Side-chain swaps in a minibinder for a DUF7684 protein

The target is a DUF7684 domain-containing protein from Bacteroidota, or possibly one domain of it: MKSIGTYQSRQVFWFDYQQFDLNQLPKKDWLCLATSDIDPNDQKYERFVRHSIETGILEFKGHGKFGEKLHDIFDEIMTQMEVVENHQPVSVMTTWHNDESLADTFWQCFFATCLPETADLDNISIICTDLTGANSSYELKLILERFEDGWIPD

The starting minibinder: MRFLDFDLDDIDFSLPDQSHTFRFREDDGRVYPADVVLTRDGDRLSLDMILHEPPAGSDALREFLFDLKRAARVNGLKFRIVSIERR

Modelled complex:
């Protein structure tokens, strides 16, 4: 994964959804900002969600045209794992942000998250990705520099 | 015990708009105020929150959000967190 930077003690990485190397994802204490302007109802996204749950994702933010559907599918998979597959309880906070800018949703990954008391607050990773395969890592890096200068997105 | 001056049963899921002010209590006794606005548009229930000097991690907040999401689902609503602002 490509590092974007560090802000508010949280390390930010870009996950290349086209390469889709799930072994690069963190093993604990991470958040995901996922953008999609395409319908995510496919086996690839289900694999991403299931792996994320098994590796201790704490919070998932769905963004873009299909942000709500990203969120809904995530919740459906959590329910299926718990109820049908007898998985131990899954505690992932999921949100959607269809009508918000990328910058606003990204800001929320630092200041509007709901972390458990058991999270290692000094070692939180934020994983950003785009299901279309587009690469927004440079845009996010520029946004992050603006945050460091005190900018608050609308 | 985690919410002071509030009960989830006080939420009327048929209302288009409602506001609540209450306080979270953490296991270590820390208390912080919260302002909540719930907005209903059809089968969607949206949440906006303002938290006043919250701790970085909050089991009380997570319990509230999970319980609210569950209560909304029982009432046939899709729950959305629009914002959680920390002041």
């Amino acid at each position: 994964m490509k590092s974007i930077g560090t802000y508010q003690s949280r390390q930010v990485f870009w996950f290349d959804y086209q390469q889709f190397d799930l072994n690069q994802l963190p093993k604990k204490d991470w958040l995901c900002l996922a953008t999609s302007d395409i319908d995510p109802n496919d086996q690839k996204y289900e694999r991403f969600v299931r792996h994320s749950i098994e590796t201790g994702i704490l919070e998932f933010k769905g963004h873009g045209k299909f942000g709500e559907k990203l969120h809904d599918i995530f919740d459906e998979i959590m329910t299926q794992m718990e109820v049908v597959e007898n998985h131990q309880p899954v505690s992932v906070m999921t949100t959607w942000h269809n009508d918000e800018s990328l910058a606003d949703t990204f800001w929320q990954c630092f200041f509007a998250t709901c972390l458990p008391e058991t999270a290692d607050l000094d070692n939180i990773s934020i994983i950003c990705t785009d299901l279309t395969g587009a690469n927004s890592s440079y845009e996010l890096k520029l946004i992050l520099e603006r945050f460091e200068d005190g900018w608050i997105p609308d | 015990m985690r919410f002071l001056d509030f009960d989830l049963d006080d939420i009327d899921f048929s209302l288009p708009d409602q506001s609540h002010t209450f306080r979270f209590r953490e296991d270590d006794g820390r208390v912080y105020p919260a302002d909540v606005v719930l907005t209903r548009d059809g089968d969607r229930l949206s949440l906006d929150m303002i938290l006043h000097e919250p701790p970085a991690g909050s089991d009380a907040l997570r319990e509230f959000l999970f319980d609210l999401k569950r209560a909304a689902r029982v009432n046939g609503l899709k729950f959305r967190i629009v914002s959680i602002e920390r002041r």

Structures and outcomes alike are computed, so each comparison rests on a score for a predicted interface and nothing is measured.

What happens when the binder's Phe66 is swapped to Leu? This first-helix residue rests against the target's Ser91, Val92 and Met93. The trial ties with the baseline, the best design so far, which stays unchanged. Leucine keeps only the Met93 contact, suggesting that a smaller hydrophobic group suffices.

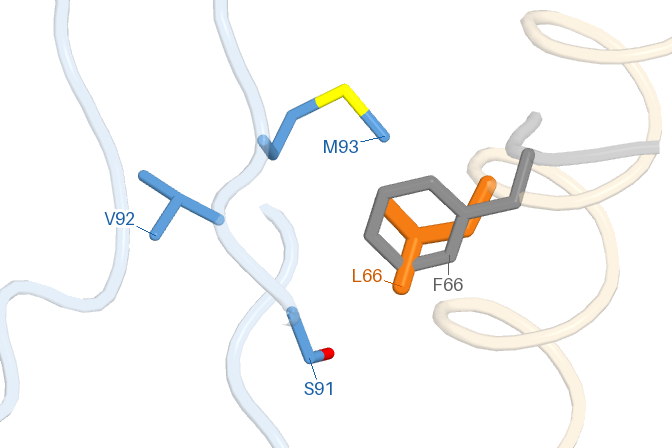
Phe66 to Leu beside the target's Ser91, Val92 and Met93, with the old side chain gray, the new one orange and target residues blue. These views use one predicted model apiece and draw its polar contacts as dashes; the text counts only contacts that most of the models share.

How do Met1 to Asn and Ile84 to Leu fare together? The binder's Met1 has no lasting target contact, and Ile84, on the fifth strand, grazes the target's Phe111 and Ala112. The pair is far superior by the score and becomes the baseline. Asn1 and Leu84 touch the target no more than their predecessors, so contacts do not explain the gain, and neither swap can be credited alone.

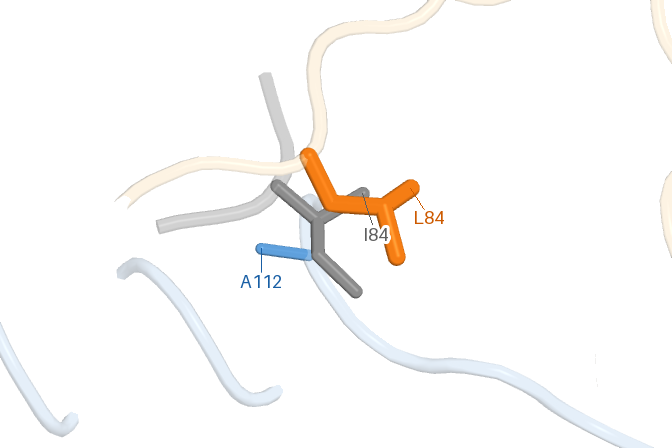
Ile84 to Leu near the target's Ala112.

What does Arg80 to Asn do on the binder's fourth strand? The arginine lies against the target's Trp96 and forms a salt bridge with its Glu100. This swap outperforms the baseline in silico by a wide margin and is carried forward. Asparagine gives up the bridge but packs against the target's Thr95 and Trp96 and hydrogen-bonds to the Trp96 backbone. The binder's Ile81 and Leu84 also gain contacts with the target's Met93 and Ala112, respectively. A short amide probably lets the strand settle closer.

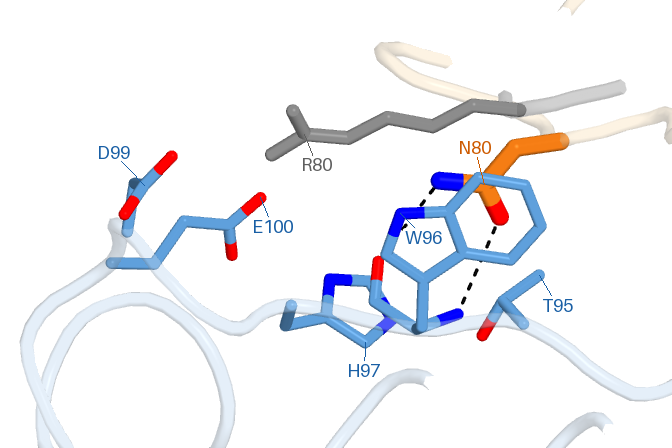
Arg80 to Asn with the target's Thr95, Trp96, His97, Asp99 and Glu100.

What about Arg44 to Lys, on the binder's third strand? Arg44 pairs with the target's Glu68 and leans on its Trp96. The result is level with the baseline, which stands. Lysine preserves both contacts, so either long, positive side chain seems to serve.

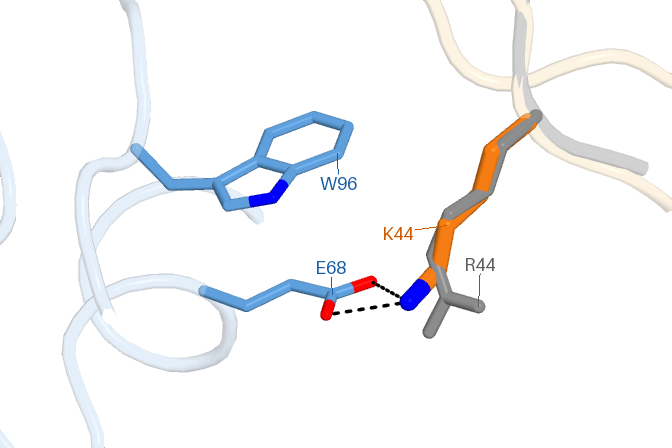
Arg44 to Lys with the target's Glu68 and Trp96.

What follows from Ser58 to Asp with Ile81 to Lys? The binder's Ser58, in a loop, shares a backbone hydrogen bond with the target's Leu115, while Ile81, on the fourth strand, sits against the target's Met93 and Thr95. The design is far inferior by the score and is dropped. Asp58 keeps the bond but brings negative charge near the target's Glu117, and Lys81 trades its packing for a salt bridge to the target's Glu100. Repulsion, lost hydrophobic contact or both could be responsible.

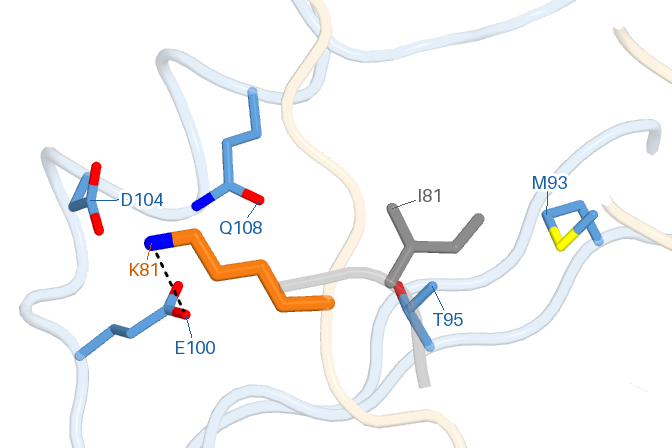
Ile81 to Lys with the target's Met93, Thr95, Glu100, Asp104 and Gln108.

How does the binder respond to Arg62 to Glu plus Lys78 to Phe? In the first helix, Arg62 hydrogen-bonds to the backbone of the target's Ser91 and Cys114 and lies along Cys114, Leu115 and Pro116. On the fourth strand, Lys78 forms salt bridges with the target's Glu68 and Asp72 and touches its His71 and Trp96. The pair underperforms badly in silico and is not kept. Glu62 only skims the target, Phe78 packs without salt bridges, and the binder shifts position. Removing two positive charges facing an acidic target is a plausible cause, though their effects cannot be separated.

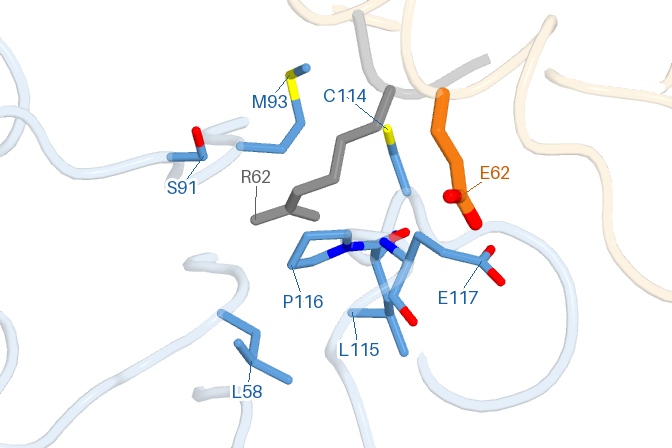
Arg62 to Glu with the target's Leu58, Ser91, Met93 and Cys114 through Glu117.

What does Phe66 to Leu do in the current baseline, with Asn1, Leu84 and Asn80 in place? The binder's Phe66 still covers the target's Ser91, Val92 and Met93. The score is about even, and phenylalanine stays. Leucine again touches only Met93, while the binder's Lys69 gains hydrogen bonds to the target's His71 and Thr94 backbone and some nearby packing is lost. The ring appears dispensable in both settings.

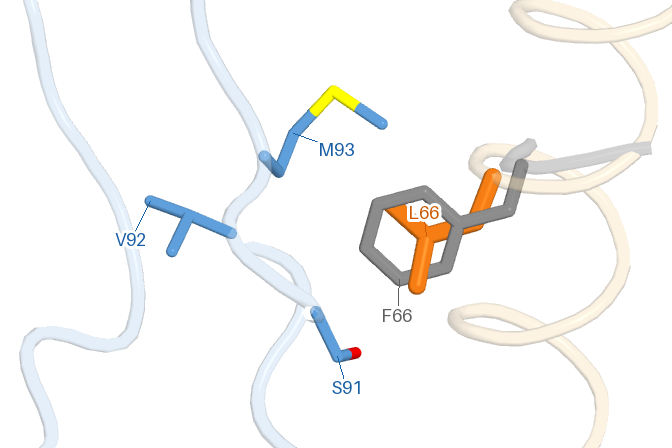
Phe66 to Leu beside the target's Ser91, Val92 and Met93.

And if Arg62 to Pro accompanies Arg86 to Asn? The binder's Arg62 bonds to the target backbone at Ser91 and Cys114, and Arg86, on the fifth strand, does so at Phe111 and Thr113. By the score this design is much inferior, so the baseline holds. Pro62 touches only the target's Leu115, Asn86 has no stable contact, and the binder sits differently. Proline cannot donate hydrogen bonds and may strain the helix, though either swap could contribute.

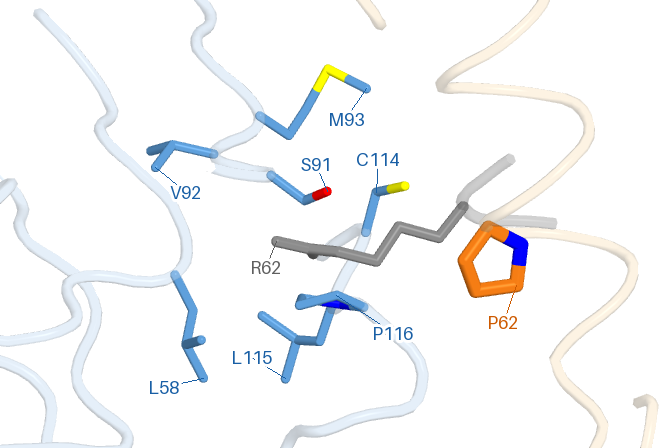
Arg62 to Pro with the target's Leu58, Ser91 through Met93 and Cys114 through Pro116.

What comes of Lys78 to Gln and Phe79 to Ile, neighbors on the binder's fourth strand? Lys78 bridges to the target's Glu68 and Asp72, whereas Phe79 only brushes its His71 and Trp96. Together they underperform the baseline heavily in silico and are discarded. Both new residues make only faint contact. Neutral glutamine cannot replace the salt bridges, which is the likelier cause, although Ile79 may also matter.

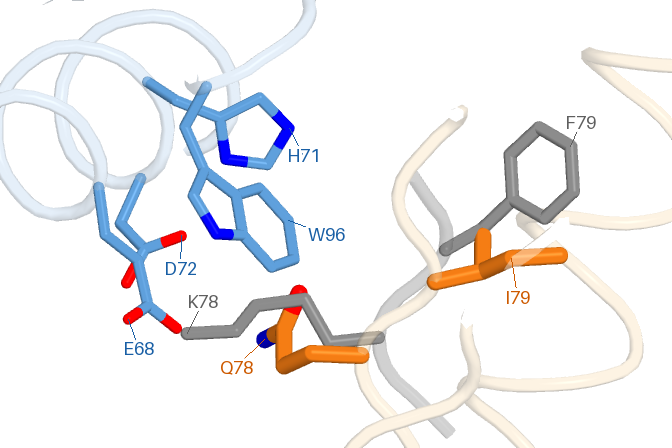
Lys78 to Gln and Phe79 to Ile with the target's Glu68, His71, Asp72 and Trp96.

How do Leu61 to Ala and Phe66 to Met play out in the binder's first helix? Leu61 touches the target's Cys114, and Phe66 spans its Ser91, Val92 and Met93. The score hardly moves, leaving the baseline in place. Alanine scarcely reaches Cys114, while flexible methionine keeps all three of the ring's contacts. Unless the swaps offset each other, bulk at position 61 seems to add little.

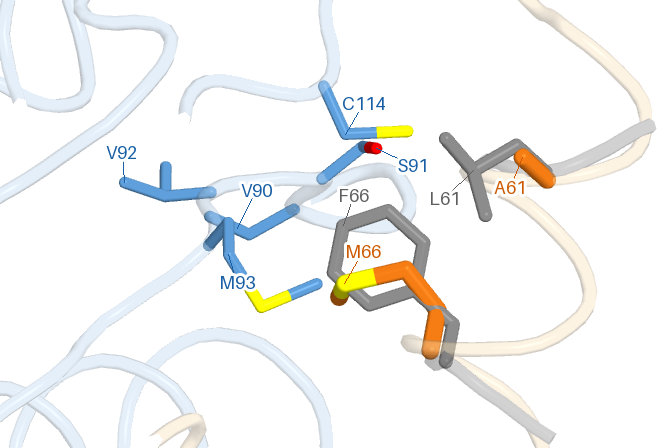
Phe66 to Met and Leu61 to Ala with the target's Val90 through Met93 and Cys114.

What about Phe66 to Tyr combined with Asn80 to His? The binder's Phe66 lies over the target's Ser91 through Met93, and Asn80 meets the target's Thr95 and Trp96, bonding to the latter's backbone. This combination is far inferior by the score and is set aside. Tyr66 adds hydrogen bonds to the target backbone at Val92 and Met93, but His80 keeps only the Trp96 packing, and the binder's Ile81 and Leu84 lose their packing. Histidine may hold the strand away, as arginine seemed to, though the tyrosine cannot be ruled out.

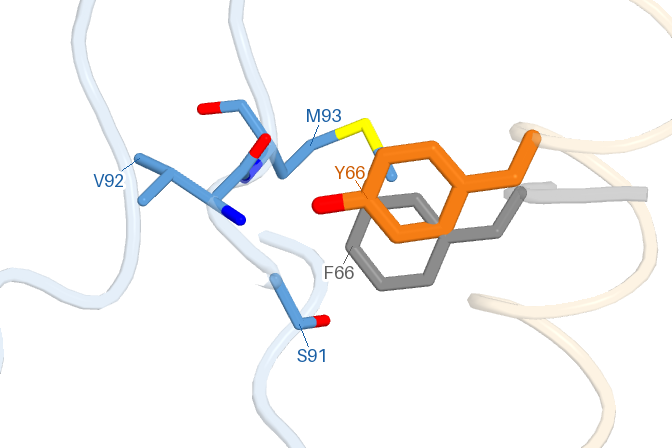
Phe66 to Tyr beside the target's Ser91, Val92 and Met93.

What does Phe79 to Tyr do alone? The binder's Phe79 makes glancing contact with the target's His71 and Trp96. The design performs on a par with the baseline in silico and is not adopted. Tyrosine stays just as peripheral, so its hydroxyl apparently finds no partner on the target.

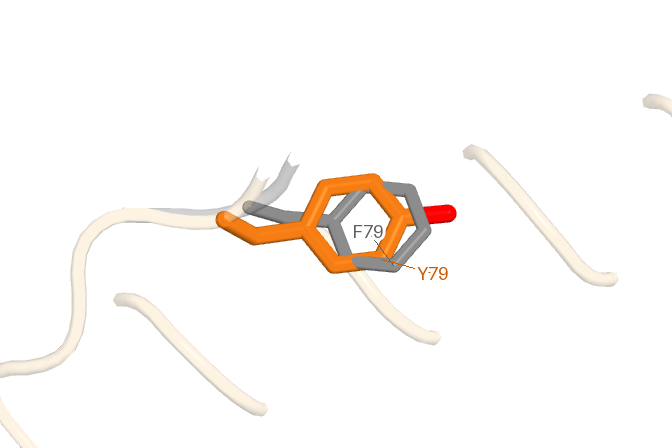
Phe79 to Tyr, with no target residue near enough to be drawn.

And Phe79 to His, at the same binder position beside the target's His71 and Trp96? This is another tie, and Phe79 remains. Histidine just grazes Trp96. The position seems to accept different rings because it contributes little direct contact.

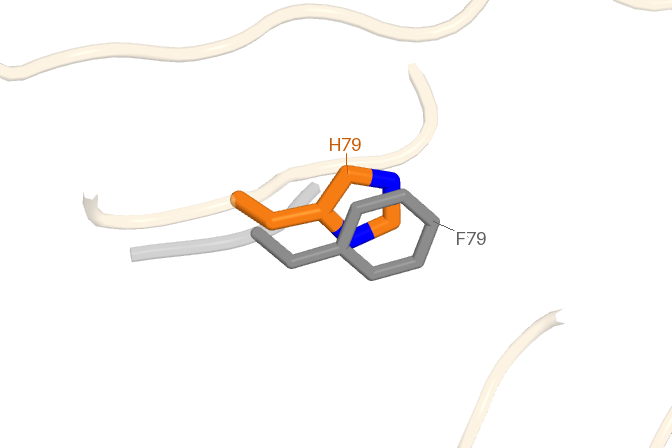
Phe79 to His, with no target residue near enough to be drawn.

What happens with Asp59 to Gly, early in the binder's first helix? Asp59 touches the target's Glu117 and hydrogen-bonds to its backbone, although both are negatively charged. The score is essentially unchanged, and so is the baseline. Glycine removes the bond and the like-charge pairing together, and the two effects may cancel.

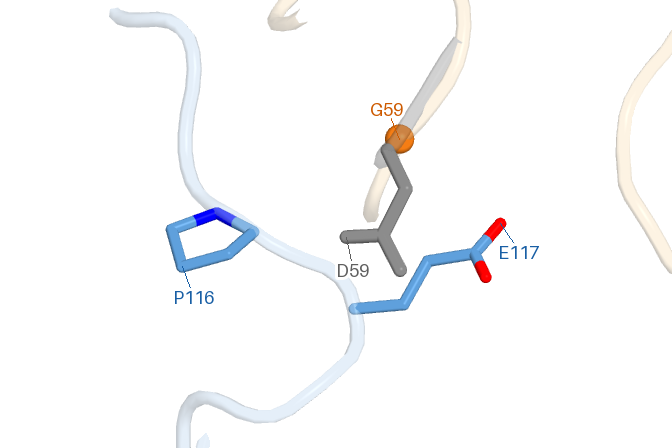
Asp59 to Gly near the target's Pro116 and Glu117.

How does Leu61 to Met compare? The binder's Leu61 rests on the target's Cys114. The swap matches the baseline in silico without replacing it. Methionine makes the same contact, and given the alanine trial, this position looks tolerant of size.

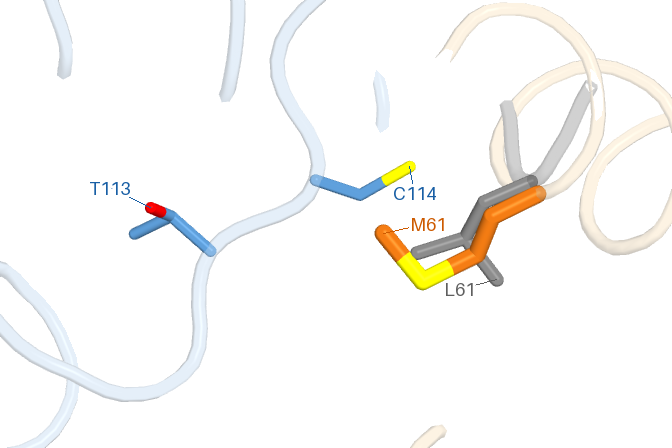
Leu61 to Met near the target's Thr113 and Cys114.

What results from Gly57 to Thr with Arg86 to Ala? In a binder loop, Gly57 lightly touches the target's Leu115, Pro116, Glu117 and Leu121, while Arg86 bonds to the target backbone at Phe111 and Thr113. The pair scores about the same as the baseline and is not retained. Threonine packs against all four of those neighbors, and alanine loses steady contact. Either the gain balances the loss or neither matters much, which points toward Pro62 as the main problem in the earlier Arg62 and Arg86 trial.

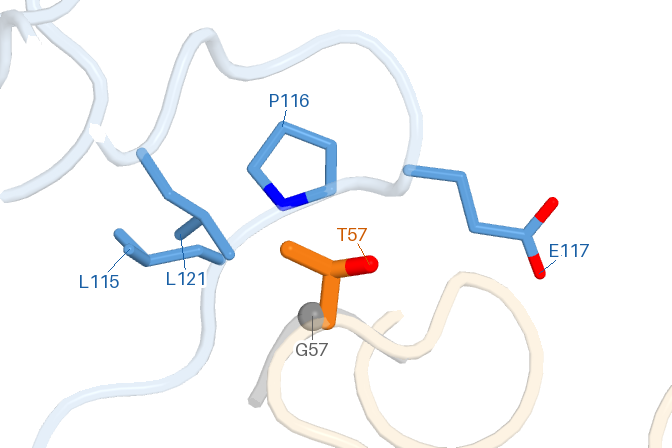
Gly57 to Thr with the target's Leu115, Pro116, Glu117 and Leu121.

What do Lys78 to Ile and Ile81 to Thr do on the binder's fourth strand? Lys78 pairs with the target's Glu68 and Asp72, and Ile81 nestles against its Met93 and Thr95. In silico the design underperforms by a large margin, and the baseline stays. Ile78 keeps only the contact with the target's Trp96, and Thr81 hardly reaches its Thr95. The binder's Arg44 picks up a salt bridge to the target's Asp72, apparently too little to offset the lost charge and packing.

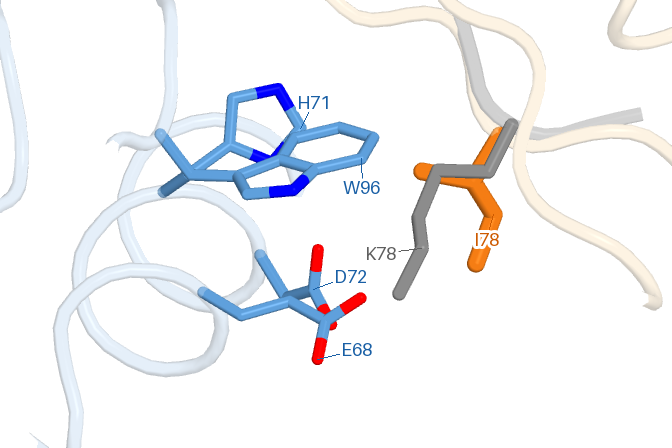
Lys78 to Ile with the target's Glu68, His71, Asp72 and Trp96.

The best design overall carries Met1 to Asn, Ile84 to Leu and Arg80 to Asn. It is far superior to the start by the score, and its interface is predicted with confidence.

Its sequence: NRFLDFDLDDIDFSLPDQSHTFRFREDDGRVYPADVVLTRDGDRLSLDMILHEPPAGSDALREFLFDLKRAARVNGLKFNIVSLERR

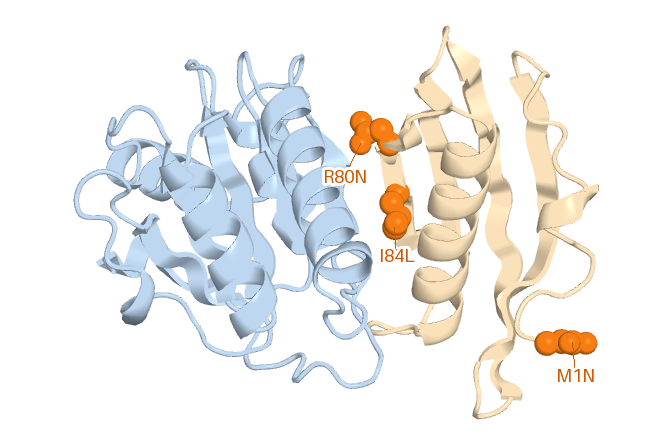
The whole final complex, with the target pale blue, the binder pale orange and side chains that differ from the start as orange spheres.

So what does this target want from a binder? The predictions favor a fourth strand fitted closely to the target's Met93 through Trp96, with a compact amide at binder position 80 to bond to the Trp96 backbone and hydrophobic isoleucine at 81. They also favor lysine at 78 facing the target's Glu68 and Asp72, and arginine at 62 reaching its Ser91 and Cys114 backbone. Only position 80 is isolated by a single swap, since 62, 78 and 81 are always changed alongside another residue. Asn1 and Leu84 are favored as a pair, for reasons that remain unclear.

Elsewhere the predictions leave the binder more freedom: Arg or Lys at 44, Phe, Leu or Met at 66, and Phe, Tyr or His at 79, with little preference at 59 or 61. They argue against removing the positive charge at 62 or 78, putting proline at 62, using a bulkier residue at 80 or a polar one at 81, and perhaps adding negative charge near the target's Glu117. In these models, a new salt bridge or hydrogen bond does not make up for losing the strand's close fit.